Researcher: A histidine sits on a strand among lysines, beside a short helix, at the site where this minibinder is modelled. The target is a HicA-family addiction module toxin from the Parcubacteria group, possibly just one domain of it.

Target sequence: MPRFGRKVFSGEETVKILVKHFGFETVKTKGSHVKCRKEVDGRRITTIVPQHKELAPGTFLSALDLAEVTKEKFLIVANKKRK

Starting binder: QSEENFKRVKEAIDRLAEAYKNKPELREALKKLIDAFKEEYRKARDKDRKGAEEALERAEKIGKIANILVENMDTAPTEDLIAMIEFNLEDDDQ

Here is the predicted structure of the unmutated complex.
């Protein structure tokens, strides 16, 4: 079962989920990178999501960590979207 | 508490710099991150400055970026790390 394992997200999918379900907005695009931002209690939370077709694991986790979104919560929402 | 946080931030930046010292393309982005941290730290230490609190918040954000990248750098391409550093350091309106 060589393909059984982890779901790999694209940059585009990641941005869509952050915007739709985690309250982010896209604020700037530079080349193939998107800056997403959200305000929480007067703090600005910013993340950068490269628009790769497949995000490397460290890139994906870093984007979520910067967004202050846990991988677990992100995956729960992403599975709902697949319905 | 402040000194503990500052040490943590400095340690994260130092670890990141050491881990990538053989990657010259990342060296310039790391220098920008380190220089930004030093500048914000100096502003935060100025008790009489208006925005010292804002400077402290920016310094802590820089430390969070460094710490996150250190934790994930083994499975992230250098190009992505550079973009995350540089784009995070830009002003919101640019």
């Amino acid at each position: 079962m060589p393909r059984f394992g982890r779901k790999v997200f694209s940059g585009e999918e990641t941005v869509k989920i952050l915007v739709k379900h985690f309250g982010f907005e896209t604020v700037k695009t530079k080349g193939s990178h998107v800056k997403c931002r959200k305000e929480v209690d007067g703090r600005r939370i910013t993340t950068i999501v490269p628009q790769h077709k497949e995000l490397a694991p460290g890139t994906f986790l870093s984007a979520l960590d910067l967004a202050e979104v846990t991988k677990e919560k992100f995956l729960i929402v992403a599975n709902k979207k697949r319905k | 508490q402040s000194e503990e946080n500052f040490k943590r931030v400095k340690e994260a930046i130092d670890r990141l710099a050491e881990a990538y010292k053989n990657k010259p393309e990342l060296r310039e982005a790391l220098k920008k991150l380190i220089d930004a941290f030093k500048e914000e730290y100096r502003k935060a230490r100025d008790k009489d400055r208006k925005g010292a609190e804002e400077a402290l918040e920016r310094a802590e954000k820089i430390g969070k970026i460094a710490n996150i990248l250190v934790e994930n750098m083994d499975t992230a391409p250098t190009e992505d790390l550079i973009a995350m550093i540089e784009f995070n350091l830009e002003d919101d309106d640019q």

Modeller: That histidine is the target's His33, and the binder faces the site with its third and fourth helices. All structures and binding effects here are computed, and only experiments could confirm them. Each mutant is compared with the reference, the best design so far.

Researcher: What does p.Ala76Met do? Binder Ala76, in the loop between those helices, rests against target Gly58.

Modeller: Predicted binding is essentially unchanged, so the reference stays. Methionine also reaches target Thr59 and Ser62, but covering more of this small, polar surface apparently adds little.

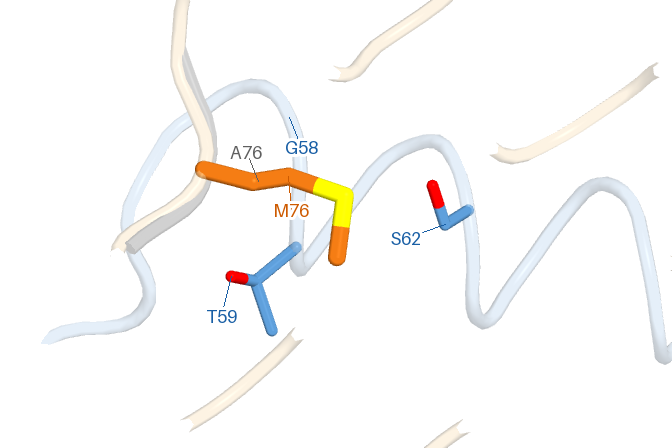
Binder p.Ala76Met by target Gly58, Thr59 and Ser62, with the old side chain gray, the new one orange and target residues blue. These views use one predicted model apiece and draw its polar contacts as dashes; some don't hold up in repeat predictions, and the text doesn't count them.

Researcher: And p.Ile68Thr? Ile68, on the binder's third helix, lies against target Ser62, Asp65 and Leu66.

Modeller: By the model, it is about as likely to bind, and is not kept. Threonine touches the same residues, and binder Phe87 picks up target Val34. A smaller branched side chain seems sufficient here.

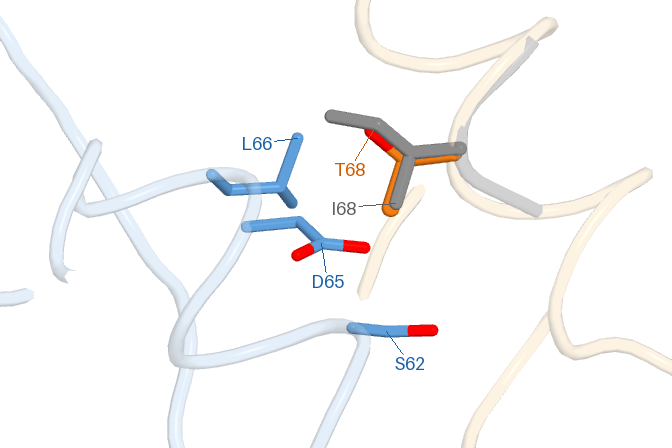
Binder p.Ile68Thr with target Ser62, Asp65 and Leu66.

Researcher: Suppose that isoleucine changes by p.Ile68Lys, together with p.Asp91Gln in the binder's tail, where Asp91 grazes target Lys35.

Modeller: That is a predicted loss. Lys68 keeps target Asp65 and Leu66 but leaves Ser62, and Gln91 finds no lasting partner. Lysine may fit the helix surface poorly, though removing an acid near a target lysine could also matter.

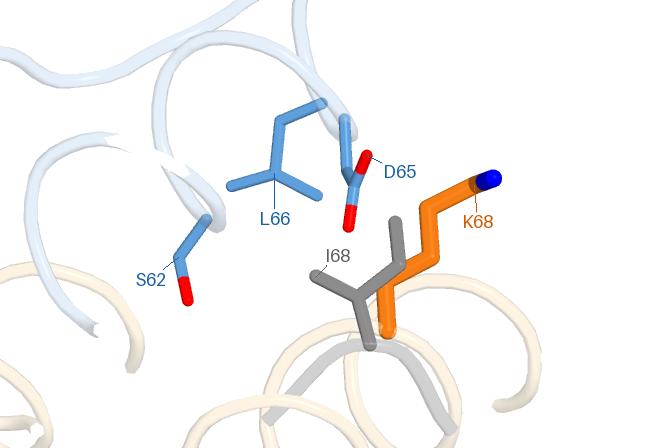
Binder p.Ile68Lys with target Ser62, Asp65 and Leu66.

Researcher: What about p.Asp80Val with p.Asp91Ala? Besides that tail acid, this replaces Asp80 on the binder's fourth helix, which contacts target Pro50 and hydrogen-bonds to His52 and Thr59.

Modeller: The mutant is far less likely to bind, by the model, and has no reliable placement on the target. Valine's side chain cannot make those hydrogen bonds, a plausible cause, although neither change is isolated.

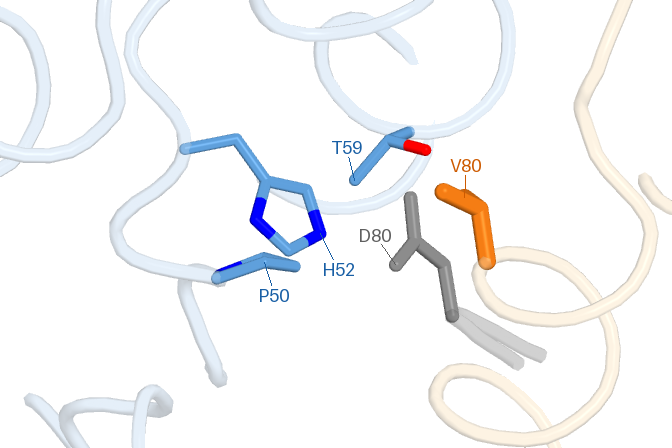
Binder p.Asp80Val with target Pro50, His52 and Thr59.

Researcher: And p.Asp80Val paired with p.Pro77Ser? The binder's loop proline sits against target Ala56.

Modeller: Again a large predicted loss, with no trustworthy binding arrangement. Serine may loosen the loop, but the change shared by both mutants points toward Asp80.

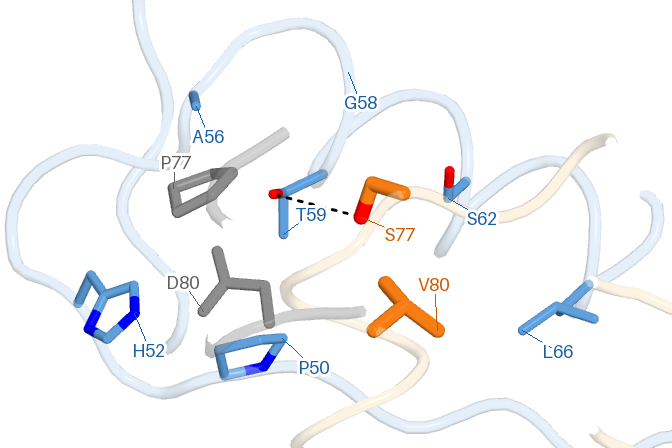
Binder p.Asp80Val and p.Pro77Ser with nearby target residues, including Pro50, His52, Ala56 and Thr59.

Researcher: How does p.Val70Leu fare? Val70 is on the binder's third helix, without a steady target contact.

Modeller: The modelled interaction holds level, and the reference stands. Leucine also stays clear of the target, probably why its extra bulk matters little, though binder Phe87 adds contact with target Val34.

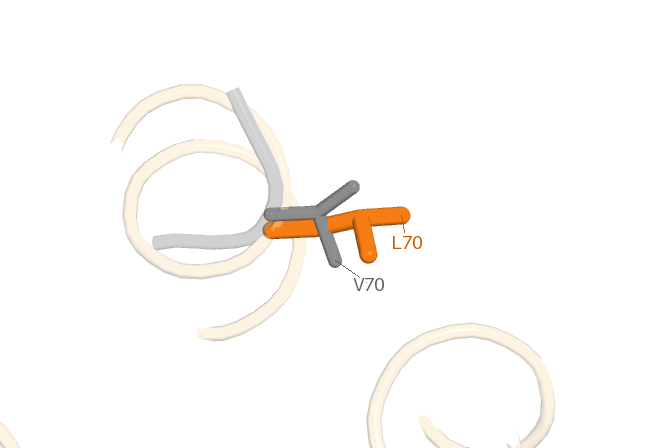
Binder p.Val70Leu, with no target residue close enough to draw.

Researcher: Take p.Ala76Pro with p.Phe87His. Ala76 touches target Gly58. Phe87, on the binder's fourth helix, lies across target Lys28, Lys30, His33, Lys35 and Ile48, with a backbone hydrogen bond to Lys35.

Modeller: Together they are predicted to diminish binding sharply. His87 keeps the backbone bond but stops packing against target Lys28 and Lys35, and binder Glu90 loses its salt bridge to Lys28. Pro76 still touches target Gly58, but binder Thr75 loses its hydrogen bonds there. Histidine may cover the lysines' hydrocarbon stems less well, proline may distort the loop, or both.

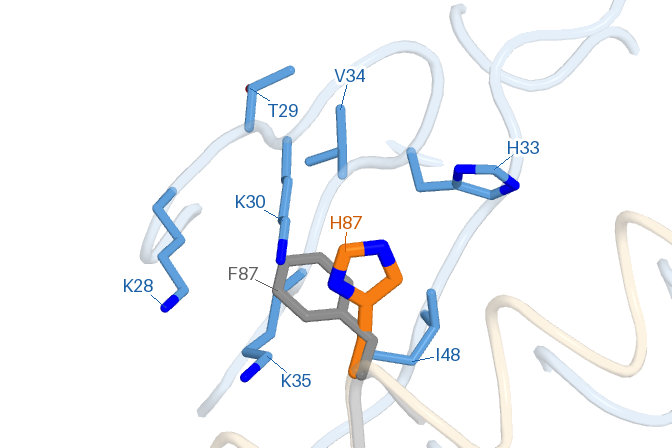
Binder p.Phe87His among target residues including Lys28, Lys30, His33, Lys35 and Ile48.

Researcher: What if p.Ile68Thr comes with p.Glu71Lys? Both are on the binder's third helix, with Ile68 against target Ser62, Asp65 and Leu66, and Glu71 close to the like charge of Asp65.

Modeller: The modelled interaction gets stronger, and this becomes the reference. Lys71 forms a salt bridge with target Asp65, while Thr68 keeps the isoleucine's contacts. Binder Asn72 gives up its hydrogen bond to Asp65, and Phe87 gains target Val34. Since threonine alone was neutral, turning repulsion into attraction probably helps, at least in this pairing.

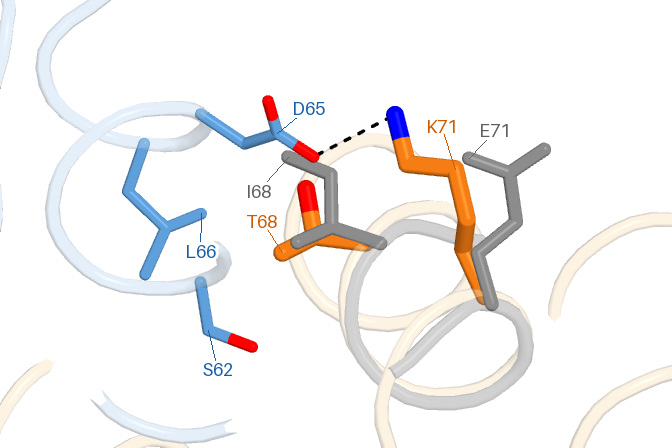
Binder p.Ile68Thr and p.Glu71Lys with target Ser62, Asp65 and Leu66.

Researcher: On the same helix, what about p.Lys64Met? Binder Lys64 hydrogen-bonds to the backbone of target Asp65 and leans on Leu66.

Modeller: By the model, it is less likely to bind. Methionine touches target Glu68 instead, and binder Asn72 regains its bond to Asp65. Lysine's charged tip probably suits the exposed backbone oxygens and acids at this helix end, where methionine offers no equivalent.

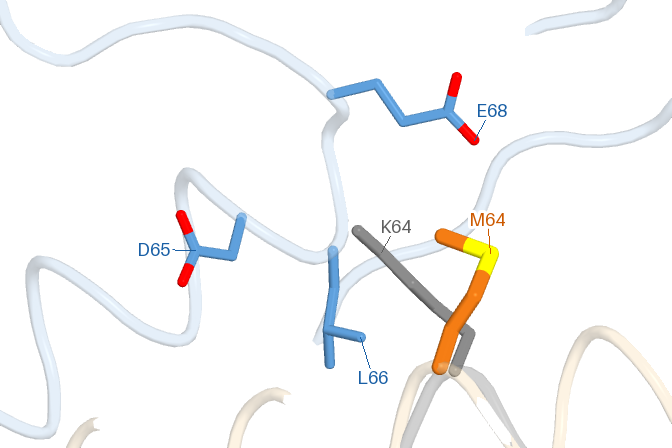
Binder p.Lys64Met with target Asp65, Leu66 and Glu68.

Researcher: Consider p.Thr68His with p.Asp92Glu. Binder Thr68 contacts target Ser62, Asp65 and Leu66, and Asp92, in the tail, forms salt bridges with target Lys35 and Arg37.

Modeller: A predicted loss follows. His68 retains only target Asp65, and Glu92 merely brushes Arg44. Neighbours shift too: binder Lys64 leaves target Leu66 as binder Ile65 meets it. The ring may fit badly, or the longer acid may misplace its charge.

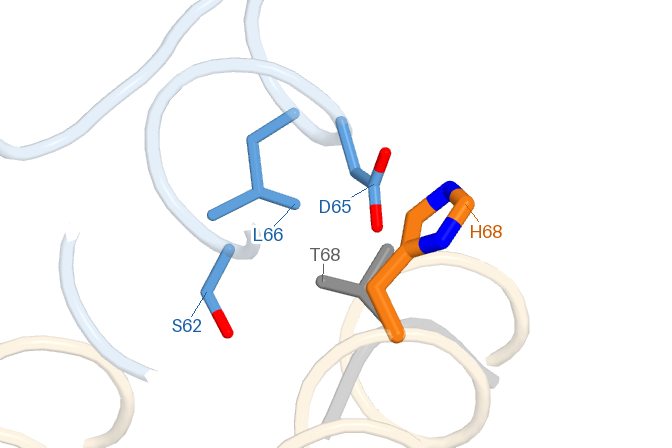
Binder p.Thr68His with target Ser62, Asp65 and Leu66.

Researcher: And p.Tyr20Met? Tyr20, on the binder's first helix, has no regular contact with the target.

Modeller: It is predicted to boost binding, and joins Thr68 and Lys71 in the reference. Methionine makes no steady target contact either, but binder Asn88 gains a hydrogen bond to target Thr46. A shift in the binder's own packing is possible, though the contacts do not establish a cause.

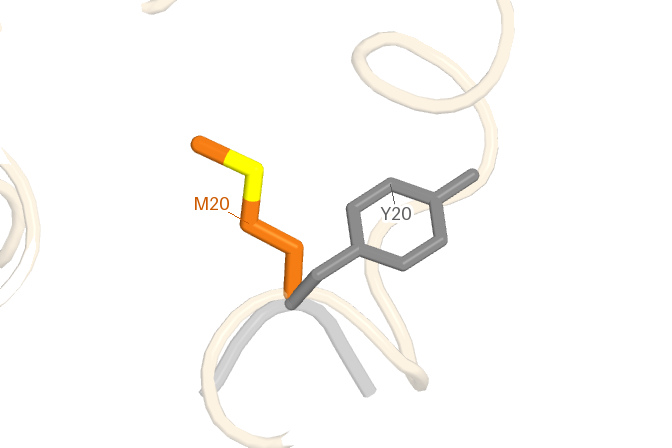
Binder p.Tyr20Met, with no target residue close enough to draw.

Researcher: What of p.Phe37Tyr with p.Ala76Met? Phe37, on the binder's second helix, has no steady target partner, while Ala76 touches target Gly58.

Modeller: There is no clear predicted gain or loss, so neither is kept. Tyr37 stays off the target, and Met76 again adds target Thr59 and Ser62. Binder Asn72 leaves target Leu61, and the Asn88 bond to target Thr46 and Asp93 salt bridge to target Arg44 disappear, perhaps offsetting the added contact.

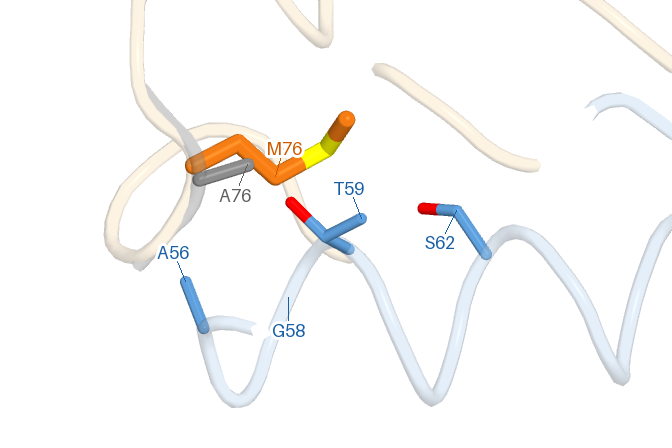
Binder p.Ala76Met with target Ala56, Gly58, Thr59 and Ser62.

Researcher: Does p.Gly51Glu matter? Gly51, on the binder's third helix, does not engage the target.

Modeller: Predicted binding stays about the same, as does the reference. Glutamate finds no target partner. Binder Asn88 loses its bond to target Thr46, which suggests that this bond alone does not explain the benefit of Met20.

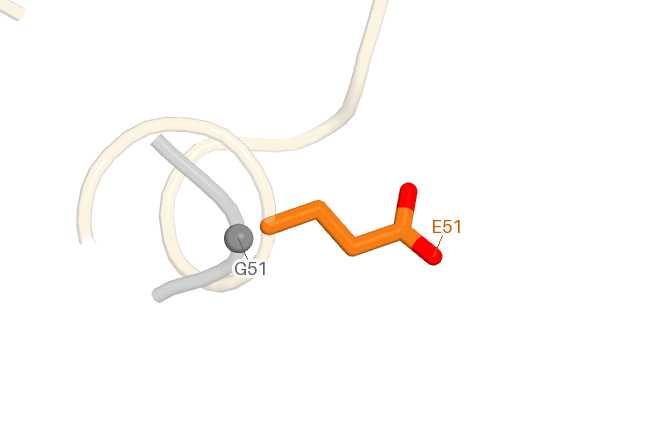
Binder p.Gly51Glu, with no target residue close enough to draw.

Researcher: What happens with p.Ala44Ser and p.Lys71Glu? Ala44, on the binder's second helix, lacks target contacts, and Lys71 pairs with target Asp65.

Modeller: The mutant is about as likely to bind, by the model, and the reference keeps its lysine. Neither new residue holds a target contact, so the salt bridge goes at no evident cost. Its value may depend on the surrounding sequence, and the contacts do not explain the difference.

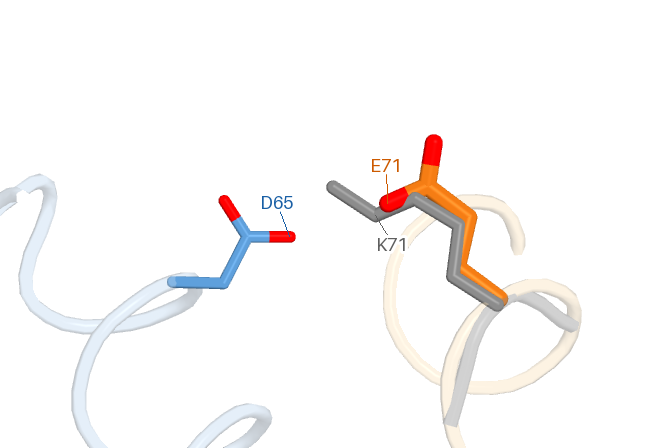
Binder p.Lys71Glu with target Asp65.

Researcher: And p.Glu79Met? Glu79, on the binder's fourth helix, only skims target His33 and His52.

Modeller: The modelled interaction is neither stronger nor weaker, so the change is set aside. Methionine just brushes His33. This position seems too peripheral for its charge to matter much.

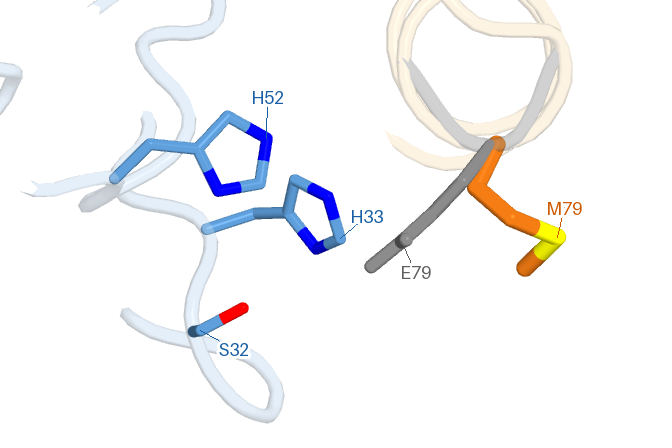
Binder p.Glu79Met with target Ser32, His33 and His52.

Researcher: What about p.Asn5Arg, on the binder's first helix, where asparagine has no steady target contact?

Modeller: The prediction barely moves, and the reference stays. Arginine finds no partner on the target either, presumably being too far away.

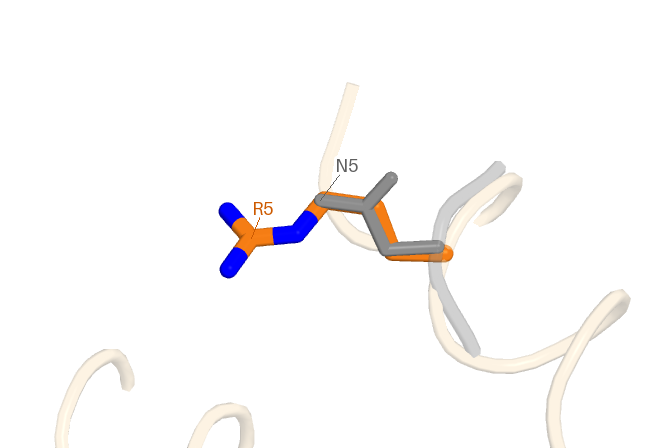
Binder p.Asn5Arg, with no target residue close enough to draw.

Researcher: Take p.Asp80Arg with p.Glu90Phe. Binder Asp80 touches target Pro50 and bonds to His52 and Thr59. Glu90, in the tail, bridges to target Lys28 and Lys30, with a backbone bond to Lys35.

Modeller: The modelled interaction gets much weaker. Arg80 still touches target Thr59 but hydrogen-bonds instead to His33, Ser62 and the Ile48 backbone. Phe90 holds no target contact, and binder Lys64 slips off target Leu66 and Glu68. Both changes remove acids facing a largely basic surface, so either could be responsible, and arginine's new bonds apparently do not compensate.

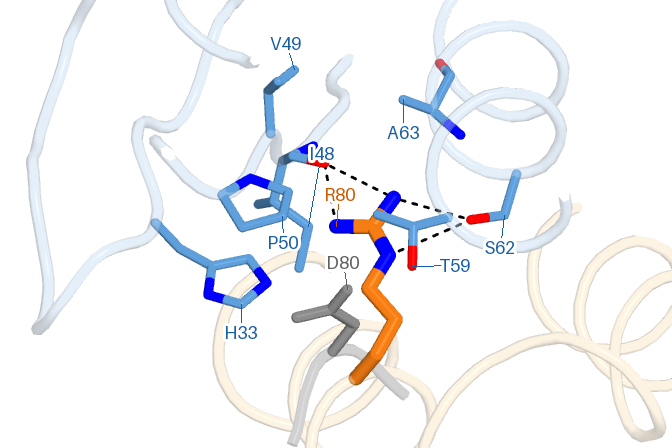
Binder p.Asp80Arg among target residues including His33, Ile48, Pro50, Thr59 and Ser62.

Researcher: And p.Thr68Tyr with p.Phe87Trp? Binder Thr68 sits on target Ser62, Asp65 and Leu66, while Phe87 covers target Lys28, Thr29, Lys30, His33, Val34, Lys35 and Ile48.

Modeller: The pair brings a large predicted loss. Tyr68 leaves target Ser62, and Trp87 leaves His33 and Val34. Binder Lys64 comes off target Leu66 and Glu68, and binder Glu90 loses its backbone bond to target Lys35. One or both larger rings may keep the helices from seating closely.

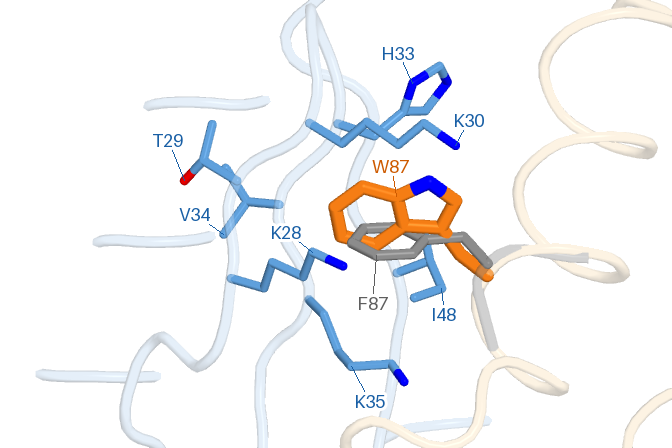
Binder p.Phe87Trp among target residues including Lys28, Lys30, His33, Val34, Lys35 and Ile48.

Researcher: Which design comes out best?

Modeller: The one carrying p.Tyr20Met, p.Ile68Thr and p.Glu71Lys. By the model, it is far more likely to bind than the starting design, and its interface is predicted with confidence.

Final binder: QSEENFKRVKEAIDRLAEAMKNKPELREALKKLIDAFKEEYRKARDKDRKGAEEALERAEKIGKIANTLVKNMDTAPTEDLIAMIEFNLEDDDQ

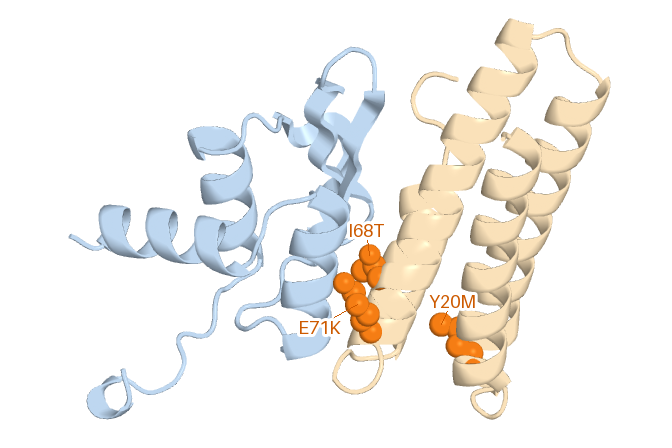
The final complex, with the target pale blue, the binder pale orange and side chains that differ from the start as orange spheres.

Researcher: So what does this target want from a binder?

Modeller: On the binder's fourth helix, the predictions favor Asp80 bonding to target His52 and Thr59, and Phe87 lying across His33, Ile48 and the lysine stems. Between them, binder Met84 packs against the target helix, while Thr75 in the loop grips the backbone of target Gly58; neither is varied here. Tail acids at 90, 92 and 93 complement the target's lysines and arginines.

On the third helix, they favor Lys64 at the acidic end of the target helix and a compact, branched residue at 68 that reaches target Ser62. Lys71 opposite target Asp65 is a less certain preference, and Met20 helps for unclear reasons.

They argue against methionine at 64 and, with the caveat that these changes come in pairs, against valine or arginine at 80, histidine or tryptophan at 87, long or ring-bearing residues at 68, proline at 76 and stripping acids from the tail.